Client: The target is the hydrogenase maturation protease from Rhodocyclaceae bacterium: MASRHVVCFGNELHGDDGFGAALHAALVRGRLPPDTRLFRSDAGSPGAIDCFDGCDEVVVVDVLSGYGPPGSVHTLASDAIAPEATAAHGAGVGRLLETVRCILRPQPRIRVVGVEAGRVDAFRPGLSPAVAASLPVALQAVMDCLRWNRRERP

The starting nanobody, numbered sequentially, is: QVQLQESGGGLVQAGGSLRLSCAASGTILSKYVNGWYRQAPGKEREFVAAIFPNGMTLYADSVKGRFTISRDNAKNTVYLQMNSLKPEDTAVYYCAVPMRDESTGIYKLYWGQGTQVTVSS

Predicted complex (target, then binder):
Amino acid sequence: MASRHVVCFGNELHGDDGFGAALHAALVRGRLPPDTRLFRSDAGSPGAIDCFDGCDEVVVVDVLSGYGPPGSVHTLASDAIAPEATAAHGAGVGRLLETVRCILRPQPRIRVVGVEAGRVDAFRPGLSPAVAASLPVALQAVMDCLRWNRRERP
Amino acid sequence: QVQLQESGGGLVQAGGSLRLSCAASGTILSKYVNGWYRQAPGKEREFVAAIFPNGMTLYADSVKGRFTISRDNAKNTVYLQMNSLKPEDTAVYYCAVPMRDESTGIYKLYWGQGTQVTVSS
């Protein structure tokens, strides 16, 4: 039934790493397409891989480092994210995506909506101005990945 | 090619109201998120409100309950109704539409030229 998952990663206690939580909160208030489920997750948690199972497509929302200026919004393939967990505090989504590629059959199509972090401060909640301003842009990117605005409506 | 033109700014006393308009050409606003942003002197441009193709809206915490975003699809125009204005709302207000660069996969905001809102005490 649910053919698409949106999985928002990140920890709101660490500056721009809270972007996924902010995007999740916005999506909860919105009306998602009927075949779409929304998740919050932590890439280091034992259950993170379950968010990728049982669906055809996954849109991953996370912060990025090294892809552009702070606040830039990118759509990337899953293998464009390095497995090394150096971008955020703790395990990064890259290693999780590598595990998904190795283990899950059939694999969902995965696209990453990433926002370039400007500030990832330990125990300093709140998004930097550049990343906060990117929230509507990232939402547009998620909607594009889901084909929300196309003629899929009844 | 895409053009966004804001209007409706001006000088208003605290507690007053203004309605901003953003008329678009070269694109259909209802296909994209339409956003309002503002920039006060010496500060970075900040998010104010957005409206989505499906009609969903988002607001910055500082304006919730006072500002309302809406869109008239027939006029290809997005509006920002600003009530209970405070001196802190003084800024240049910009409308913006994010679009994806197909060659890079990076999203860019297309900006209007801005309209000044000044709220006096």

Consultant: Every structure and binding effect here is a computed prediction, not a measurement.

Client: The first candidate is Tyr32Ser/Asn54Ser. The nanobody's Tyr32, in CDR1, grazes target Gln140, and Asn54, in CDR2, rests on target Trp148. Is it stronger or weaker than the start?

Consultant: Neither, it is predicted to be about on par. Ser32 still grazes Gln140 and Ser54 makes no steady contact, so the Trp148 contact seems dispensable.

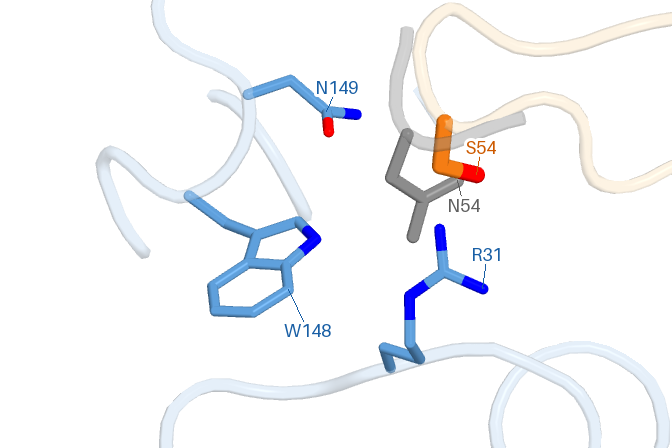
Asn54Ser near target Arg31, Trp148 and Asn149, with the old side chain gray, the new orange and the target blue. The close-ups each come from a single predicted structure, whose polar contacts are dashed; the discussion ignores those that don't recur across predictions.

Client: Evaluate Gly105Ala/Tyr107Phe, in CDR3. Gly105 and Tyr107 pair backbones with target strand residues Thr75 and Val73. Tyr107 also lies against helix residues Val137, Gln140 and Ala141, and hydrogen-bonds to Asp144.

Consultant: A worse binder, as modelled. Phe107 keeps the helix packing but has no hydroxyl for Asp144. Both strand pairings disappear, as does the binder's Arg100 bond to Thr75. These losses probably matter, though either mutation could be responsible.

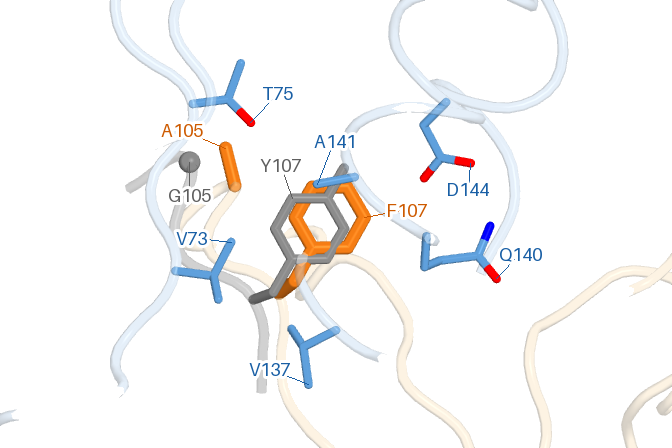
Tyr107Phe and Gly105Ala with target Val73, Thr75 and Asp144.

Client: Leu58Val/Pro98Val/Ile106Trp alters residues touching target Ala26, Val137 and Gln140, and His74, respectively. Does binding go up, down or stay flat?

Consultant: Far down, in the prediction. Val58 hardly reaches the target, while Val98 keeps proline's partners. Trp106 hydrogen-bonds to His74 and reaches Gly68 and Pro69, but Gly105's backbone pairing with Thr75 goes. The bulky ring may unsettle the loop.

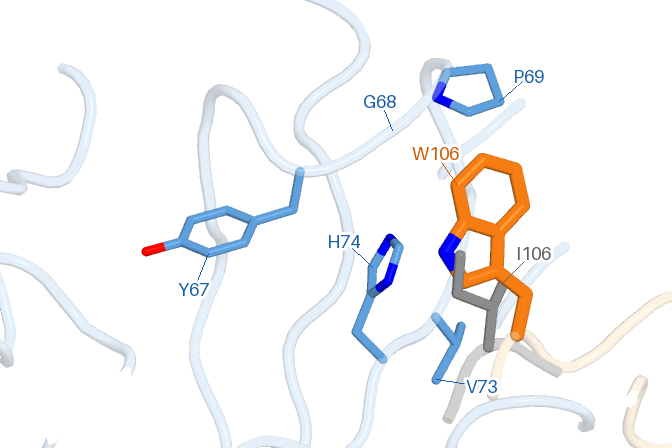
Ile106Trp beside target Gly68, Pro69 and His74.

Client: In Tyr32Thr/Ala50Met/Asn54Tyr, the old residues graze target Gln140 and contact Pro136 and Trp148, respectively. Would dropping it mean missing a better binder?

Consultant: No, predicted binding declines sharply. Yet Thr32 settles against Gln140, Met50 adds Leu139, and Tyr54 hydrogen-bonds to Trp148's backbone. Arg100 loses its Thr75 bond, but the contacts don't readily explain so large a fall.

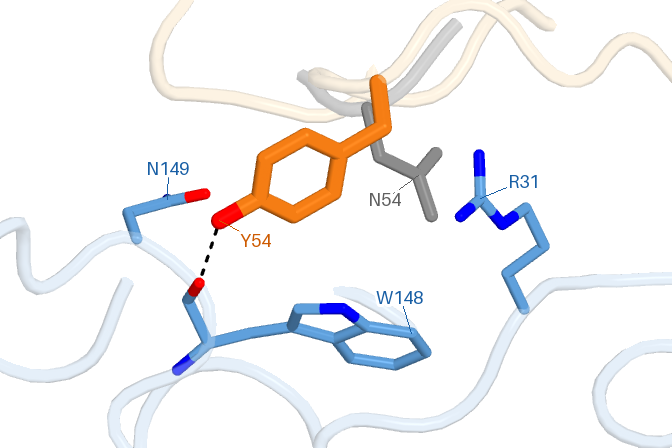
Asn54Tyr near target Trp148 and Asn149.

Client: Val33 touches target Gln140 and bonds to it through its backbone, while Met56, in CDR2, touches Gly30. Would ordering Val33Ala/Met56Phe give me a better binder?

Consultant: Yes, a better one is predicted, and it becomes the current lead. Ala33 keeps both interactions. Phe56 spans Arg29, Gly30, Leu139 and Met143, and the binder's Phe52 gains Pro136 and Gln140. The ring plausibly fills a hydrophobic patch between helices, though the smaller alanine may also help.

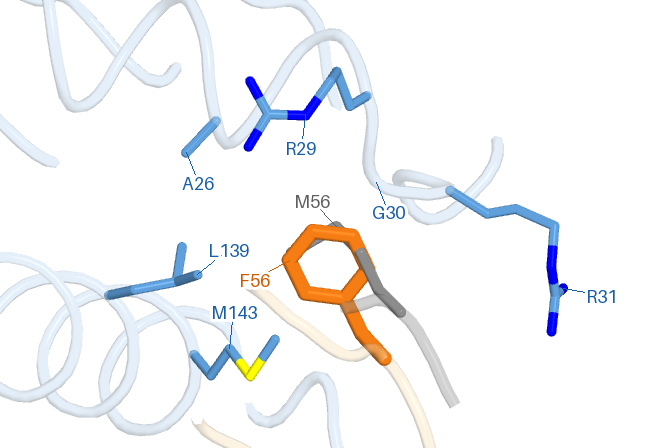
Met56Phe among target Arg29, Gly30, Leu139 and Met143.

Client: With Pro98Ile/Ile106Val on the current lead, is binding tightened or loosened? Pro98 sits on target Val137 and Gln140, and Ile106 on His74.

Consultant: Seemingly neither, by the prediction, so the lead stays. Ile98 adds Pro136, but Val106 slips off His74 and the binder's Ala33 loses its Gln140 bond. Gains and losses may cancel.

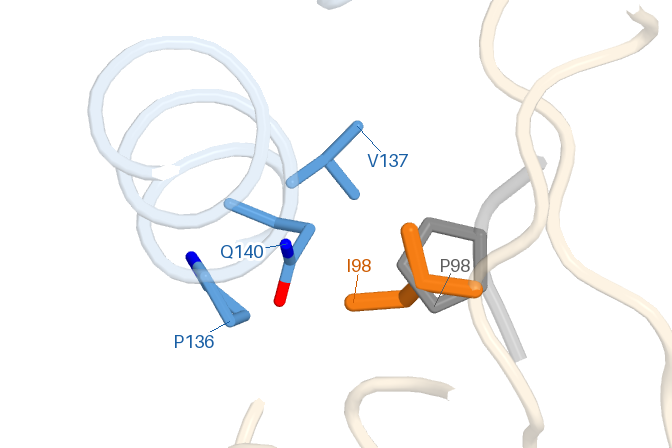
Pro98Ile against target Pro136, Val137 and Gln140.

Client: Is Tyr32Asn/Asn54Gly/Tyr107Arg stronger or weaker? Tyr32 and Asn54 only brush the target, while Tyr107 engages its Val73, Val137, Ala141 and Asp144.

Consultant: Predicted to be much weaker, with no reliable placement from which to read contacts. Serines were tolerated at 32 and 54, so I suspect Arg107. It could pair with an aspartate, but poorly replaces a ring on nonpolar residues.

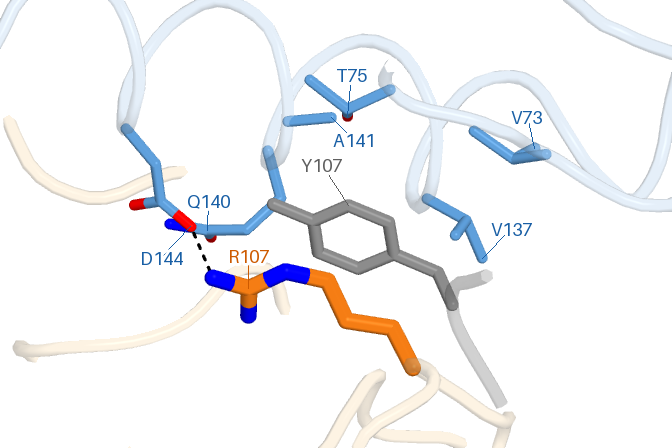
Tyr107Arg with target Val73, Val137, Ala141 and Asp144.

Client: How do you rate Ala33Arg/Phe56Leu/Ile106Val? Ala33 meets target Gln140, Phe56 covers Arg29, Gly30, Leu139 and Met143, and Ile106 meets His74.

Consultant: A far worse binder, as computed, and its position on the target is uncertain. Val106 appeared in a neutral candidate, so crowding by Arg33 or loss of the Phe56 ring seems likelier to blame.

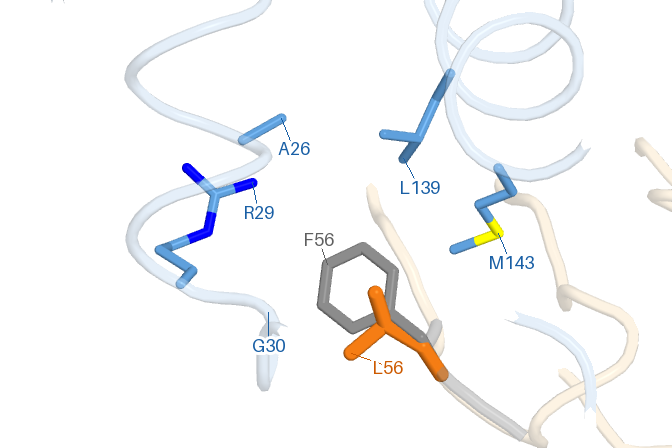
Phe56Leu, with the variant overlaid on the earlier pose, near target Gly30, Leu139 and Met143.

Client: Up, down or flat for Phe52Val/Asn54Trp/Tyr107Gln? Phe52, in CDR2, covers target Pro136, Leu139, Gln140 and Met143. Asn54 skims Trp148 and its surroundings, and Tyr107 bridges strand and helix.

Consultant: Steeply down in the model, and the nanobody shifts. Trp54 gains a broad patch, including a bond to Ala26's backbone. But Val52 just brushes Leu139, and Gln107 loses Val73 and Asp144. The new patch apparently cannot replace two aromatic anchors.

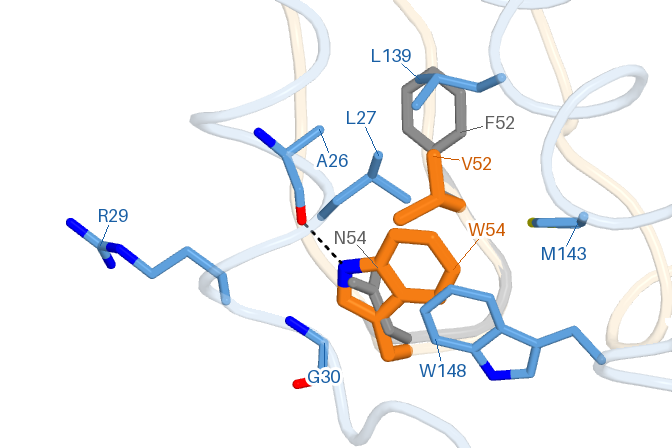
Asn54Trp and Phe52Val, with the old binder overlaid on the new pose, near target Ala26, Leu139 and Trp148.

Client: Would I miss a better binder by skipping Tyr32Ser/Phe52Glu/Leu109Val? Tyr32 grazes target Gln140, Phe52 lies along that helix, and Leu109, in CDR3, touches Val137.

Consultant: No, expected binding falls a long way. Ser32 still grazes Gln140, Glu52 retains only Leu139, and Val109 scarcely reaches Val137. A charge on that largely nonpolar surface is probably costly, and shortening residue 109 may add to it.

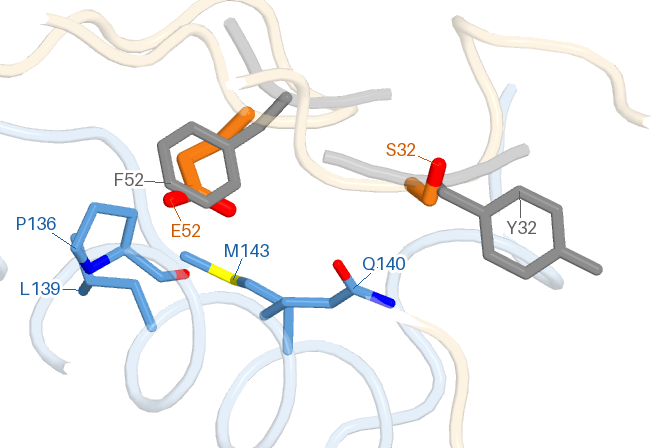
Phe52Glu and Tyr32Ser near target Pro136, Leu139, Gln140 and Met143.

Client: Would Phe52Trp/Leu58Phe be a better binder to order? It enlarges the ring on target Pro136, Leu139, Gln140 and Met143, and replaces a leucine now touching Leu135.

Consultant: No, it is predicted to be much worse. Trp52 loses Gln140, and Phe58 trades Leu135 for Ala26 and Arg29. Larger rings may fit poorly beside the binder's Phe56, but the contacts leave the size of the drop unexplained.

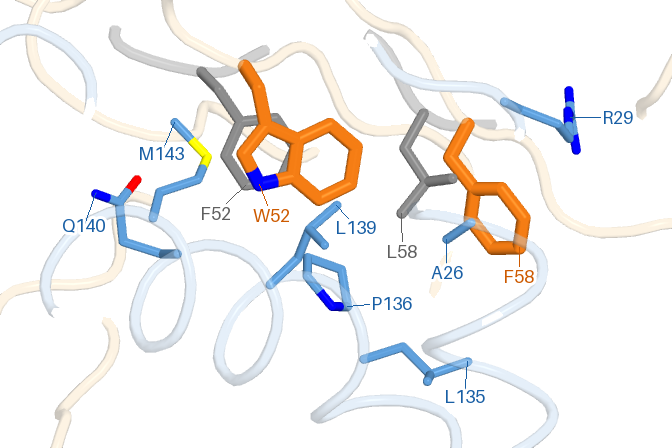
Phe52Trp and Leu58Phe with target Ala26, Arg29, Leu135 and Leu139.

Client: Does Arg100Leu/Gly105Asn/Ile106Val tighten or loosen binding? Arg100 and Gly105 both hydrogen-bond to target Thr75, and Ile106 touches His74.

Consultant: Tightened, by the look of the prediction, making this the current lead. Leu100 only skims Thr75, Asn105 keeps the backbone pairing, and Val106 stays on His74. Arginine's bond therefore seems expendable. No new contact explains the gain, and no single mutation can take credit.

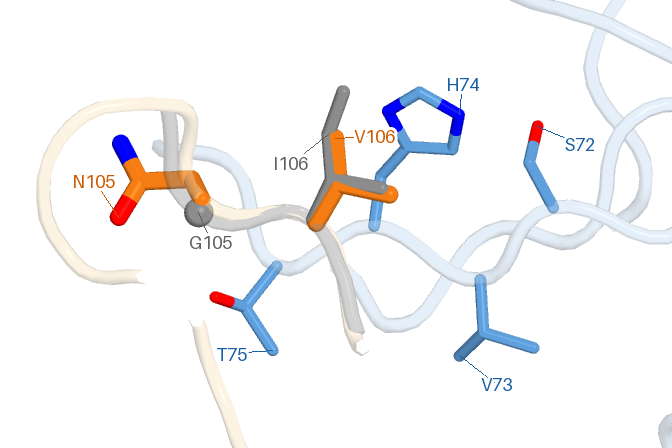
Gly105Asn and Ile106Val along target Val73, His74 and Thr75.

Client: Is Tyr32Arg/Pro53Ser/Leu58Ser stronger or weaker than that lead? Tyr32 grazes target Gln140, Pro53 rests on it, and Leu58 touches Leu135.

Consultant: Weaker, as predicted. Arg32 still grazes Gln140 and Ser53 adds Met143, but Ser58 loses contact. The binder's framework Glu44 and Phe47 also leave Pro129 and Pro136. Losing leucine's packing or proline's rigidity may unseat this side.

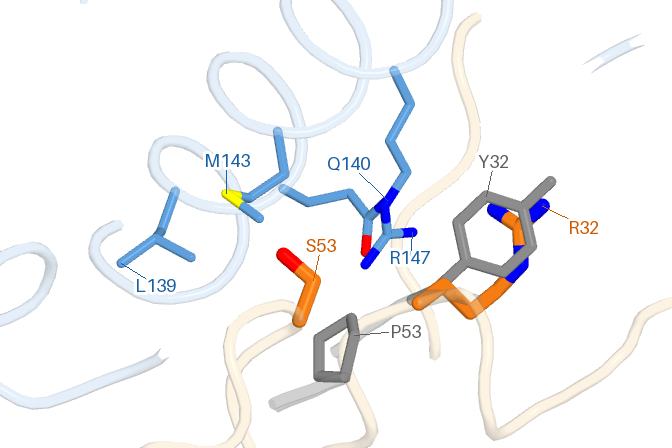
Pro53Ser and Tyr32Arg, with the old binder overlaid on the new pose, near target Gln140 and Met143.

Client: Evaluate Tyr32Ile/Phe52Leu/Tyr107Gln. Tyr32 skims target Gln140, Phe52 covers Pro136, Leu139, Gln140 and Met143, and Tyr107 links Val73 to Val137, Ala141 and Asp144.

Consultant: A much worse binder in the model. Ile32 changes little, Leu52 keeps only Leu139 and Met143, and Gln107 only Val137. The binder's Asn105 and Val106 also leave the strand, suggesting that tyrosine helps hold the loop there.

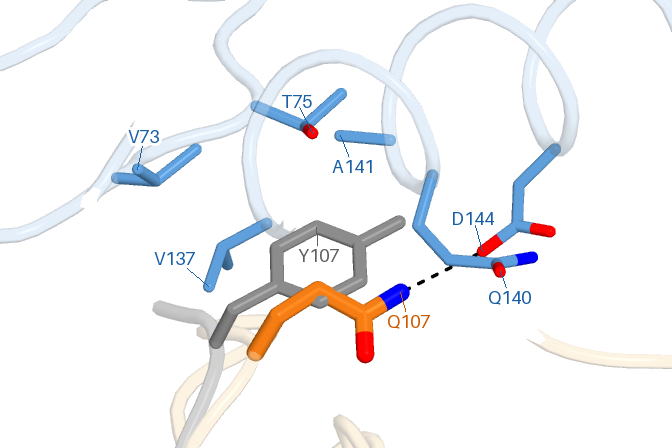
Tyr107Gln with target Val73, Val137 and Asp144.

Client: And Leu100Val/Asn105Met/Tyr107Leu, up, down or flat? Leu100 brushes target Thr75, Asn105 pairs with its backbone, and Tyr107 bonds to Val73 and Asp144.

Consultant: Predicted binding is far down, with no trustworthy docked arrangement. Leucine lacks tyrosine's ring and hydroxyl, a plausible cause, though the other mutations may contribute.

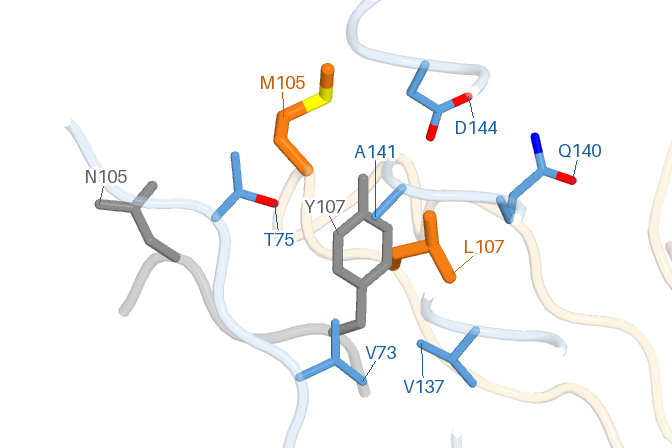
Tyr107Leu and Asn105Met with target Val73, Thr75 and Asp144.

Client: Which design comes out best?

Consultant: Val33Ala/Met56Phe/Arg100Leu/Gly105Asn/Ile106Val, predicted to bind far better than the start, with a confidently modelled interface: QVQLQESGGGLVQAGGSLRLSCAASGTILSKYANGWYRQAPGKEREFVAAIFPNGFTLYADSVKGRFTISRDNAKNTVYLQMNSLKPEDTAVYYCAVPMLDESTNVYKLYWGQGTQVTVSS

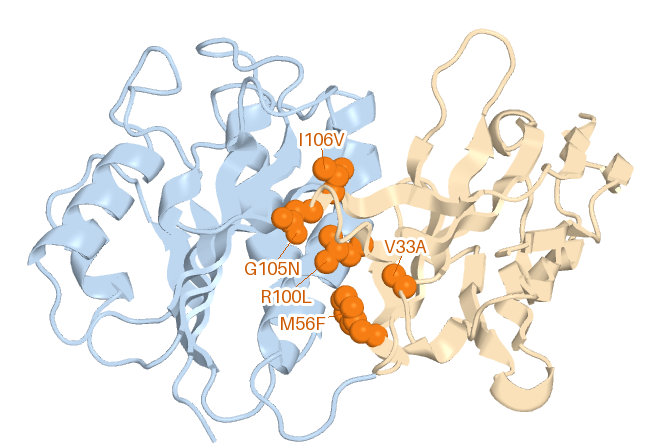
The final complex, target pale blue and binder pale orange, with changed side chains as orange spheres.

Client: What does this target want from a binder?

Consultant: The predictions favor CDR3 backbone pairing from binder positions 105 and 107 to target Thr75 and Val73, with Tyr107 covering Val137 and Ala141 and bonding to Asp144. They favor phenylalanines at 52 and 56 around target Leu139, a small residue at 33 against Gln140, leucines at 58 and 109, and a modest aliphatic side chain at 106. Framework Tyr37, Glu44 and Phe47 supply contacts to target Ala133, Pro129 and Pro136.

Binder positions 32 and 54 tolerate serine, and 100 need not be arginine. Avoid replacing Tyr107, Phe52 or Leu58: every candidate that did so fared worse, although always alongside other mutations. Be wary of added bulk at 33, 50, 54 and 106 too, since extra contacts often came with weaker predicted binding.